Engineer: What surface does this minibinder cover on ClpS, the bacterial Clp protease adapter protein?

The target sequence is: MAKGDDERRPGRDDGTGTAVIARTKPQTKRPNLYRVLLLNDDYTPMEFVVHVLERFFNKQREDATRIMLHVHQNGVGECGIFTYEVAETKVTQVMDFARKHQHPLQCVMEKK

The starting binder, 72 residues long, is: MTREERIAFAERFARRYRRWVAQLRVLAGQWRADDTDPEQTRRILRELRNQIEKLKRKERAAWRRARELKAQ

A model of the two together, with the target as the first chain:
Amino acid sequence: MAKGDDERRPGRDDGTGTAVIARTKPQTKRPNLYRVLLLNDDYTPMEFVVHVLERFFNKQREDATRIMLHVHQNGVGECGIFTYEVAETKVTQVMDFARKHQHPLQCVMEKK
Amino acid sequence: MTREERIAFAERFARRYRRWVAQLRVLAGQWRADDTDPEQTRRILRELRNQIEKLKRKERAAWRRARELKAQ
């Protein structure tokens, strides 16, 4: 990458002053989205799940209650869709909060 | 799994369903007490009641299974 290659992406430079095509930056800025999910278990109180949904996912009380019921009925429920870093933060916050309160609640993320 | 273990398993499920019903009743009471939007409250209470009824049926079935196993 003769002098100009170090910041290169695929296919540049040295063999030639190949034009840098800036269009790749806008495409690489498009975020992949991730679903954040709660899993049902036999021990975490339902009220705690409602509270988690309100506190960490900004759900209004009715929506949090409906999602909690859905998780209970189906084993899993979607809490929200976020970029990778935000989703990872949500999972970490929920897991830490649940363990602090002695609940086995599981929170996971998957690519949308 | 031994017969005694199967009985204990059925009874654990029955108590679990009973506990879940109790939790749903607490949530329903909270919705009734904080009724700032009556239409919303009515909708969610209907859903909570439906789930309570479903779980009560499961509780009865689990108790029946335990009784059947004890009678063997």

Analyst: It covers an acidic loop and the helical surface beside it. Binder helix 1 runs from the target's loop residue D42 past M46 toward R61, while helix 2 follows the target helix bearing E62, T65, R66, L69 and Q73. All structures and binding effects here come from computation, not measurement.

Engineer: With that design as the baseline, what does W31Y in helix 1 do?

Analyst: It is predicted to leave binding about the same. The tryptophan rests against target R61 and E62, whereas tyrosine meets R61 and T65, hydrogen bonding to the latter. Losses elsewhere, including binder Q40's hydrogen bond to target E62, may offset that gain. W31 stays.

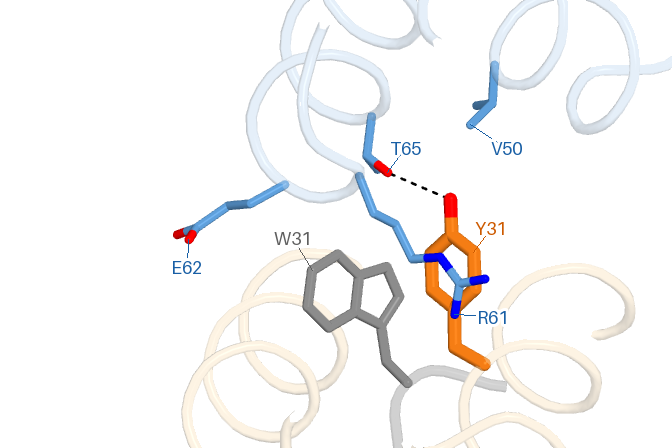
W31Y near target V50, R61, E62 and T65, with the old side chain gray, the new one orange and target residues blue. Here and below, any dashes link polar atoms that lie close in one sampled model; only those that persist from model to model count as bonds in the text.

Engineer: What about W31L/E47I/Q51A, across both helices?

Analyst: That is predicted to impair binding severely. Leucine hardly reaches target R61, isoleucine cannot keep the salt bridge to target R66, and alanine drops the hydrogen bond to target Q73. Binder Q23, Q30 and D34 also lose polar contacts, so the damage may be cumulative.

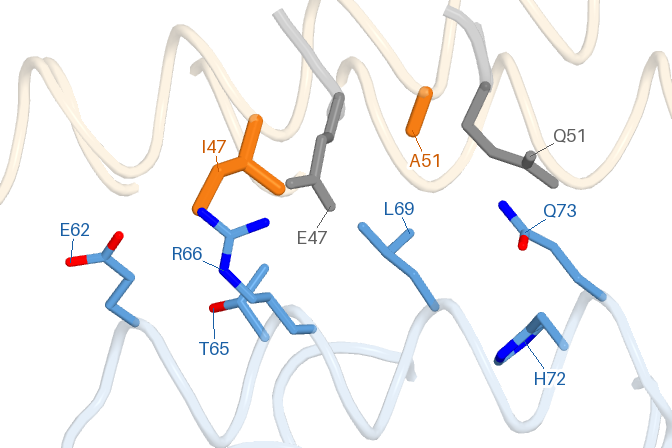
E47I and Q51A beside target E62, T65, R66, L69, H72 and Q73.

Engineer: And R16K/R19K/L48A?

Analyst: A large impairment is predicted, with no reliable placement of the binder. In the baseline, both helix 1 arginines engage target D42, and L48 in helix 2 lies against target L69. Lysine preserves charge but changes reach, and alanine removes nonpolar bulk. Either could matter.

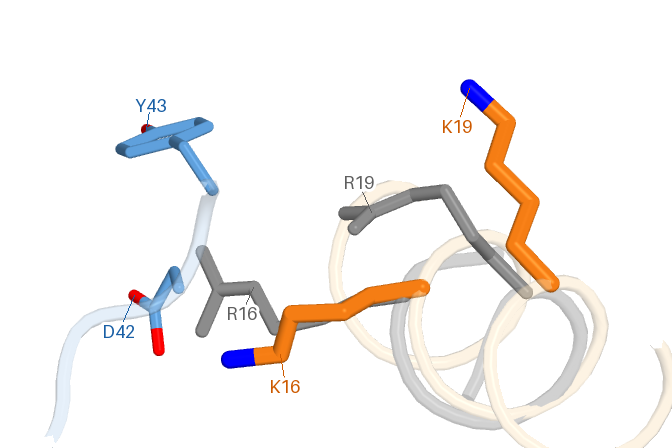
R16K and R19K overlaid on the earlier design's pose, with target D42 and Y43.

Engineer: How does W20N/L24I/R43F fare?

Analyst: It too is predicted to impair binding greatly, and its position on the target is uncertain. Binder W20 and L24 normally cover target M46, with W20 also on H72, while binder R43 pairs with target E62. Losing the large ring is one plausible cause among several.

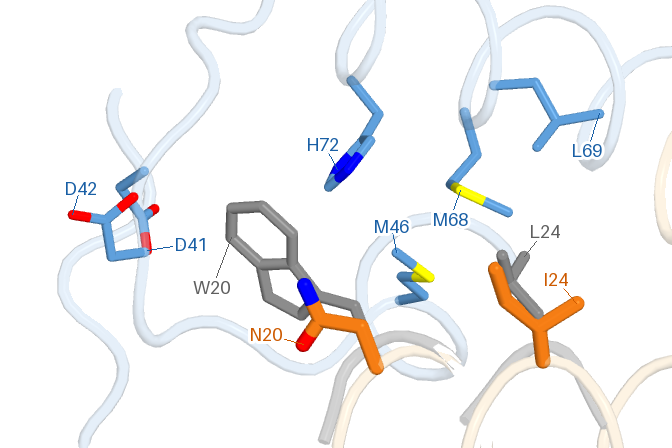
W20N and L24I overlaid on the earlier design's pose, near target D42, M46, L69 and H72.

Engineer: What happens with F13R in helix 1?

Analyst: It is predicted to improve binding greatly and becomes the baseline. Neither phenylalanine nor arginine touches the target consistently here, so the contacts do not explain the gain.

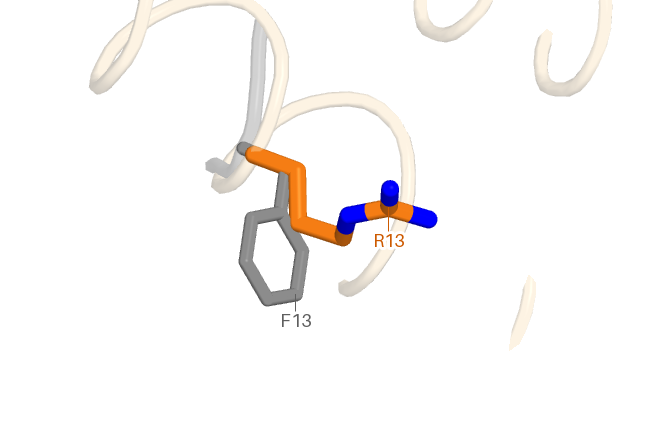
F13R, with no target residue close enough to be drawn.

Engineer: And I44L in helix 2?

Analyst: This mutation alone is predicted to impair binding sharply, leaving no dependable bound arrangement. Isoleucine sits against target T65. Leucine is the same size but branches farther from the backbone, which suggests that shape matters at this spot.

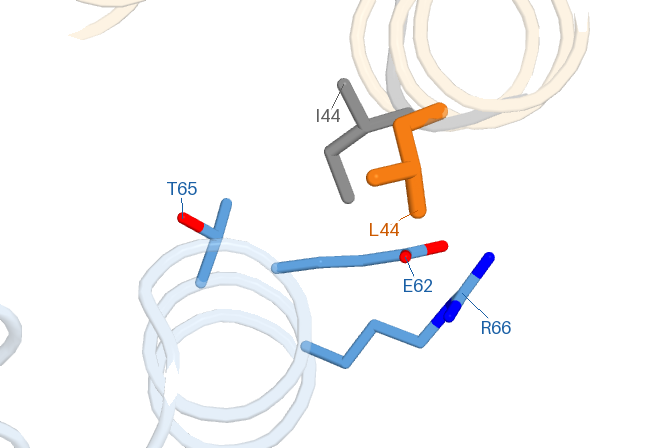
I44L overlaid on the earlier design's pose, with target E62, T65 and R66.

Engineer: What does Q23Y/Q51L do?

Analyst: Predicted binding is heavily impaired, and the new contacts cannot be trusted. Binder Q23 in helix 1 had hydrogen bonded to the backbone of target M46, and binder Q51 to target Q73. Both amides disappear together, so their shares of the loss are unresolved.

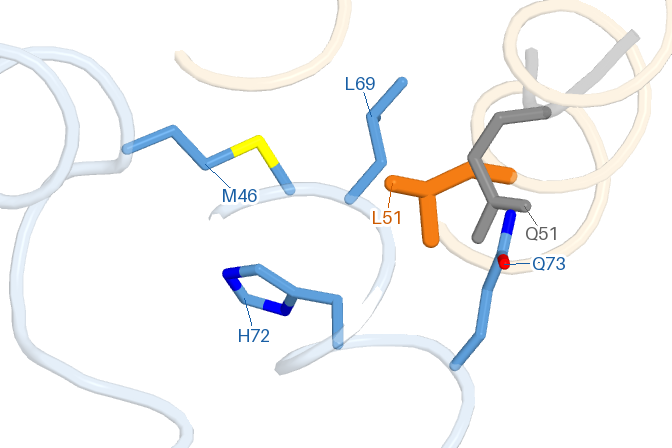
Q51L with target M46, L69, H72 and Q73.

Engineer: How about R16K/W20Y/Q51L?

Analyst: Predicted binding is essentially unchanged, so the baseline stays. Lysine keeps the salt bridge to target D42. Tyrosine still covers target M46 and H72 and adds hydrogen bonds to the D41 and D42 backbone, while leucine leaves target L69 and Q73 for H72. Tolerance of Q51L here points toward Q23Y as the previous variant's problem.

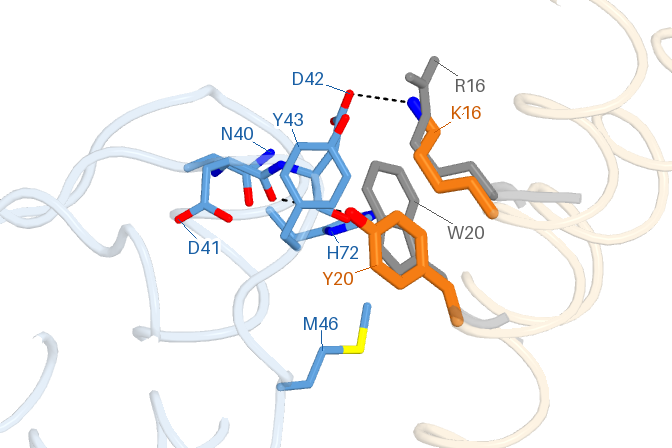
W20Y and R16K among target N40, D41, D42, Y43, M46 and H72.

Engineer: What comes of L48I/L55F, both in helix 2?

Analyst: The pair is predicted to improve binding and is carried forward. Position 48 goes from resting on target L69 to grazing T65 and L69. Position 55, previously without a lasting contact, now sets a ring against target H72. That added packing may help, though neither mutation is isolated.

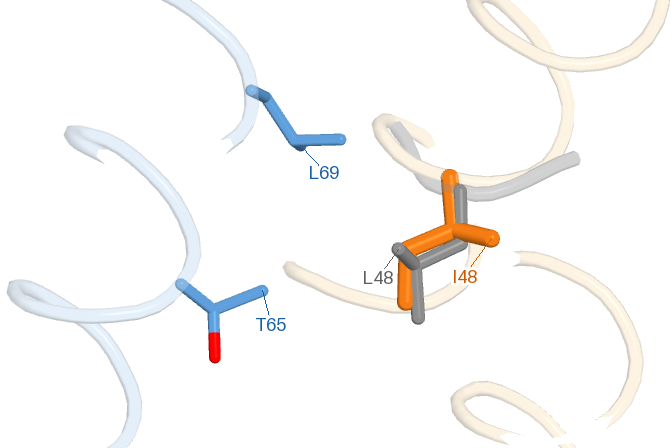
L48I beside target T65 and L69.

Engineer: And R16E?

Analyst: It is predicted to impair binding strongly. A salt bridge to target D42 gives way to two neighboring negative charges, which probably repel. Binder W20 also loses target N40, and binder F55 loses target H72.

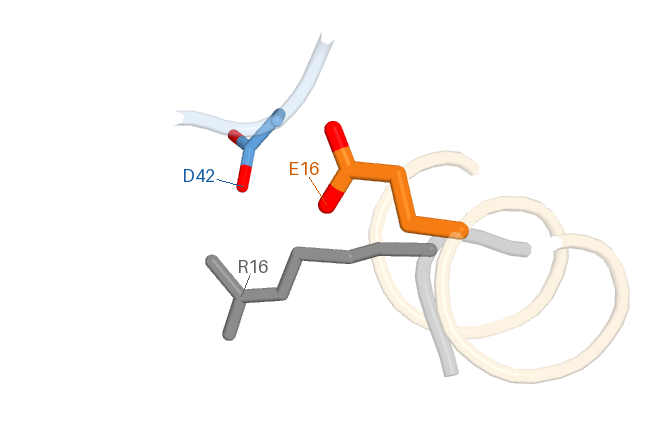
R16E beside target D42.

Engineer: Where does W20F/Q51A/F55Y rank?

Analyst: Below the baseline, as it is predicted to impair binding. The smaller ring at 20 keeps target M46 and H72 but loses N40. Alanine gives up the hydrogen bond to target Q73, and tyrosine trades packing against H72 for a hydrogen bond to its backbone. That bond apparently does not repay the losses.

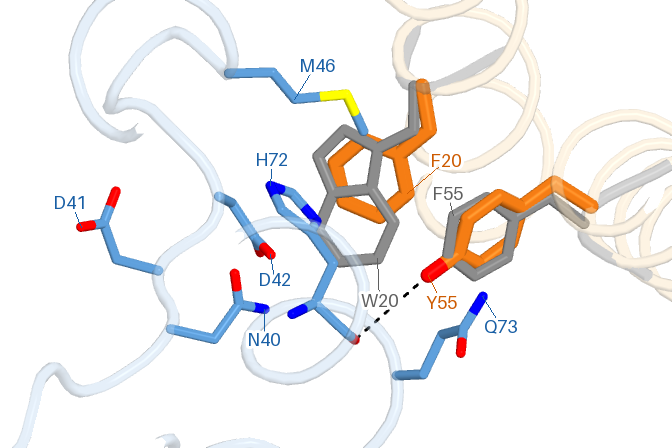
W20F and F55Y with target N40, D42, M46, H72 and Q73.

Engineer: What about Q23Y/W31Y?

Analyst: Binding is predicted to be greatly impaired, with no clear docking position. The original residues engage target M46, R61 and E62. Since W31Y alone was neutral in the starting design, suspicion again falls on Q23Y, whose ring may not fit where glutamine reaches the M46 backbone.

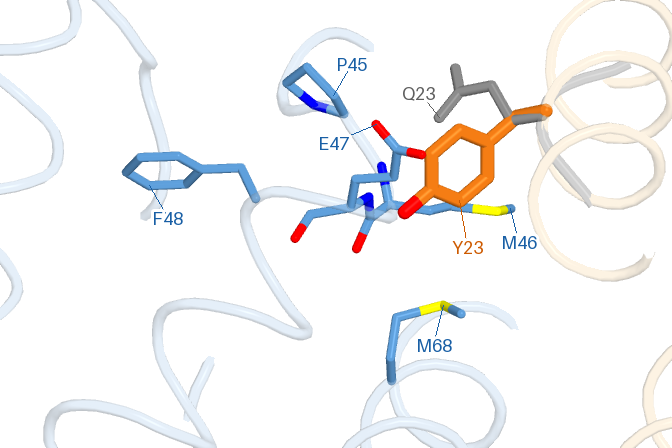
Q23Y overlaid on the earlier design's pose, with target P45, M46, E47, F48 and M68.

Engineer: How does R16V/I44V/Q51A compare?

Analyst: This variant is predicted to improve binding and becomes the baseline. V16 touches target D42 without a salt bridge, but binder R12 and R13 now both pair with D42, and R12 hydrogen bonds to target Y43. V44, branched like isoleucine, keeps target E62 and T65, while A51 only brushes target L69 and Q73. The new arginine contacts may outweigh the lost bonds, but no single mutation can take the credit.

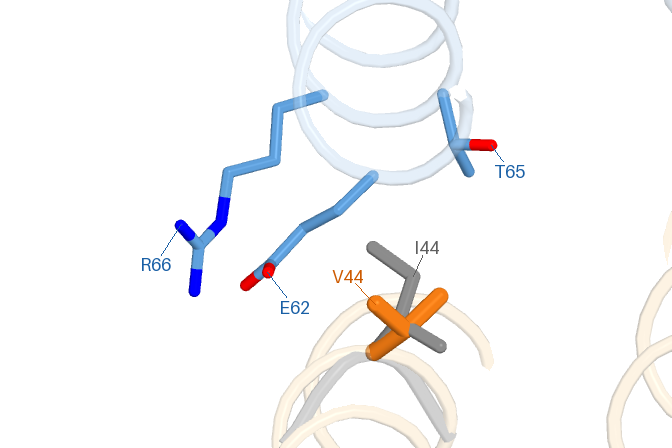
I44V beside target E62, T65 and R66.

Engineer: And R12P/R13E/R19L, all in helix 1?

Analyst: Together they are predicted to impair binding. The salt bridges to target D42 vanish, as do the hydrogen bonds to its backbone and to Y43. None of the replacements holds a contact, and proline may also disturb the helix.

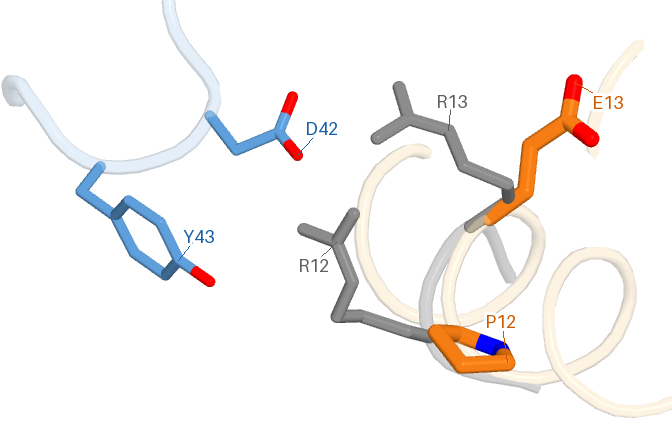
R12P and R13E near target D42 and Y43.

Engineer: What does Q23L/F55Q do?

Analyst: It is predicted to impair binding badly, and the binder finds no convincing placement. Leucine cannot reproduce Q23's hydrogen bond to the target M46 backbone, and glutamine removes the ring that lay against target H72 and Q73. Either loss could be responsible.

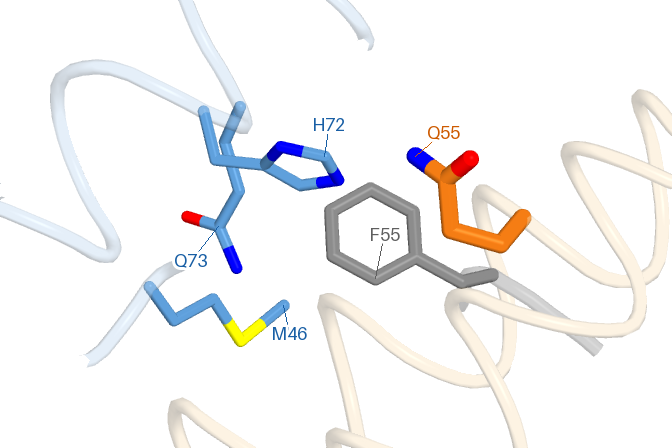
F55Q with target M46, H72 and Q73.

Engineer: What about D34N, in the loop between the binder's helices?

Analyst: No appreciable change in binding is predicted, and D34 stays. Asparagine gives up the salt bridge to target R61 without replacing it, so that pairing seems to contribute little.

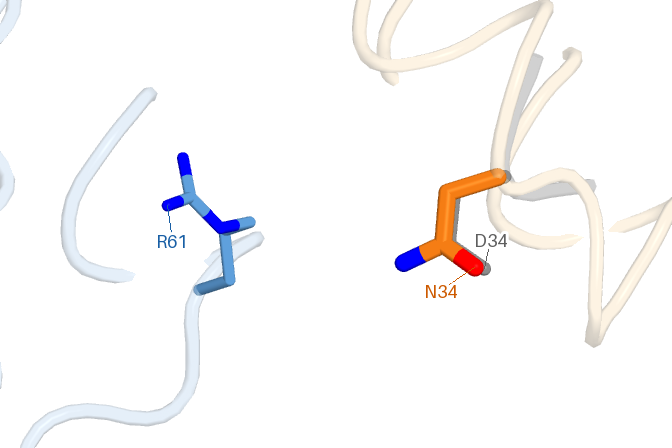
D34N near target R61.

Engineer: And R19L/L27Y in helix 1?

Analyst: Predicted binding stays level, so neither mutation is kept. Leucine loses the hydrogen bond to the target D42 backbone. Where L27 skimmed target T65 and M68, tyrosine lies against target E47 and T65 and hydrogen bonds to T65. The effects may cancel, or both may be small.

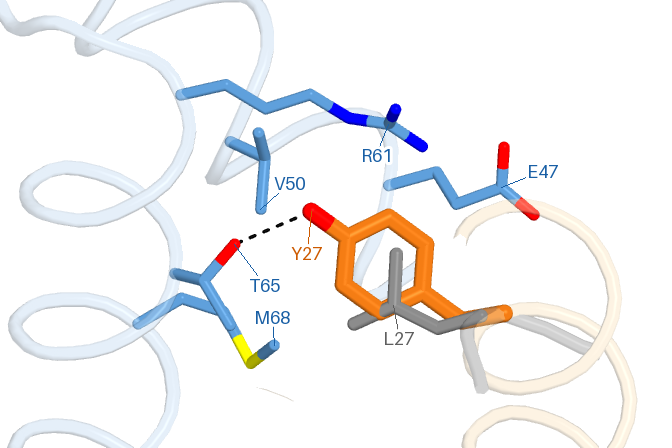
L27Y among target E47, V50, R61, T65 and M68.

Engineer: Which design ranks best overall?

Analyst: The one carrying F13R/R16V/I44V/L48I/Q51A/L55F, a set predicted to improve binding greatly over the start, with a confidently modelled interface.

Its sequence is: MTREERIAFAERRARVYRRWVAQLRVLAGQWRADDTDPEQTRRVLREIRNAIEKFKRKERAAWRRARELKAQ

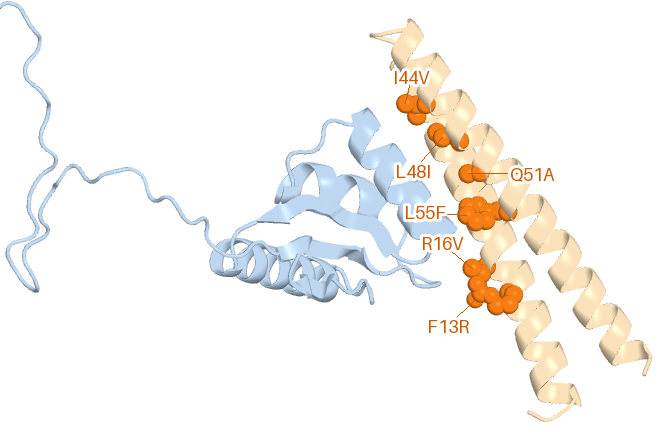
The whole final complex, with the target pale blue, the binder pale orange and side chains that differ from the start as orange spheres.

Engineer: So what does this target want from a binder?

Analyst: Along helix 1, the predictions favor positive charge near target D42, supplied by binder R12 and R13 when position 16 is valine. They favor tryptophan at 20, or perhaps tyrosine, over target M46 and H72, and glutamine at 23 to bond with the M46 backbone.

Along helix 2, they favor valine or isoleucine at 44 against target T65, and isoleucine at 48 together with phenylalanine at 55, whose ring meets target H72. Binder R43 and E47 retain salt bridges to target E62 and R66, though their individual worth is unresolved. Binder D34 and Q51 appear replaceable.

The clearest things to avoid are glutamate at 16 and leucine at 44. Combined mutations also argue against replacing Q23, removing the ring at 20, or stripping away the arginines that face the target's acidic loop.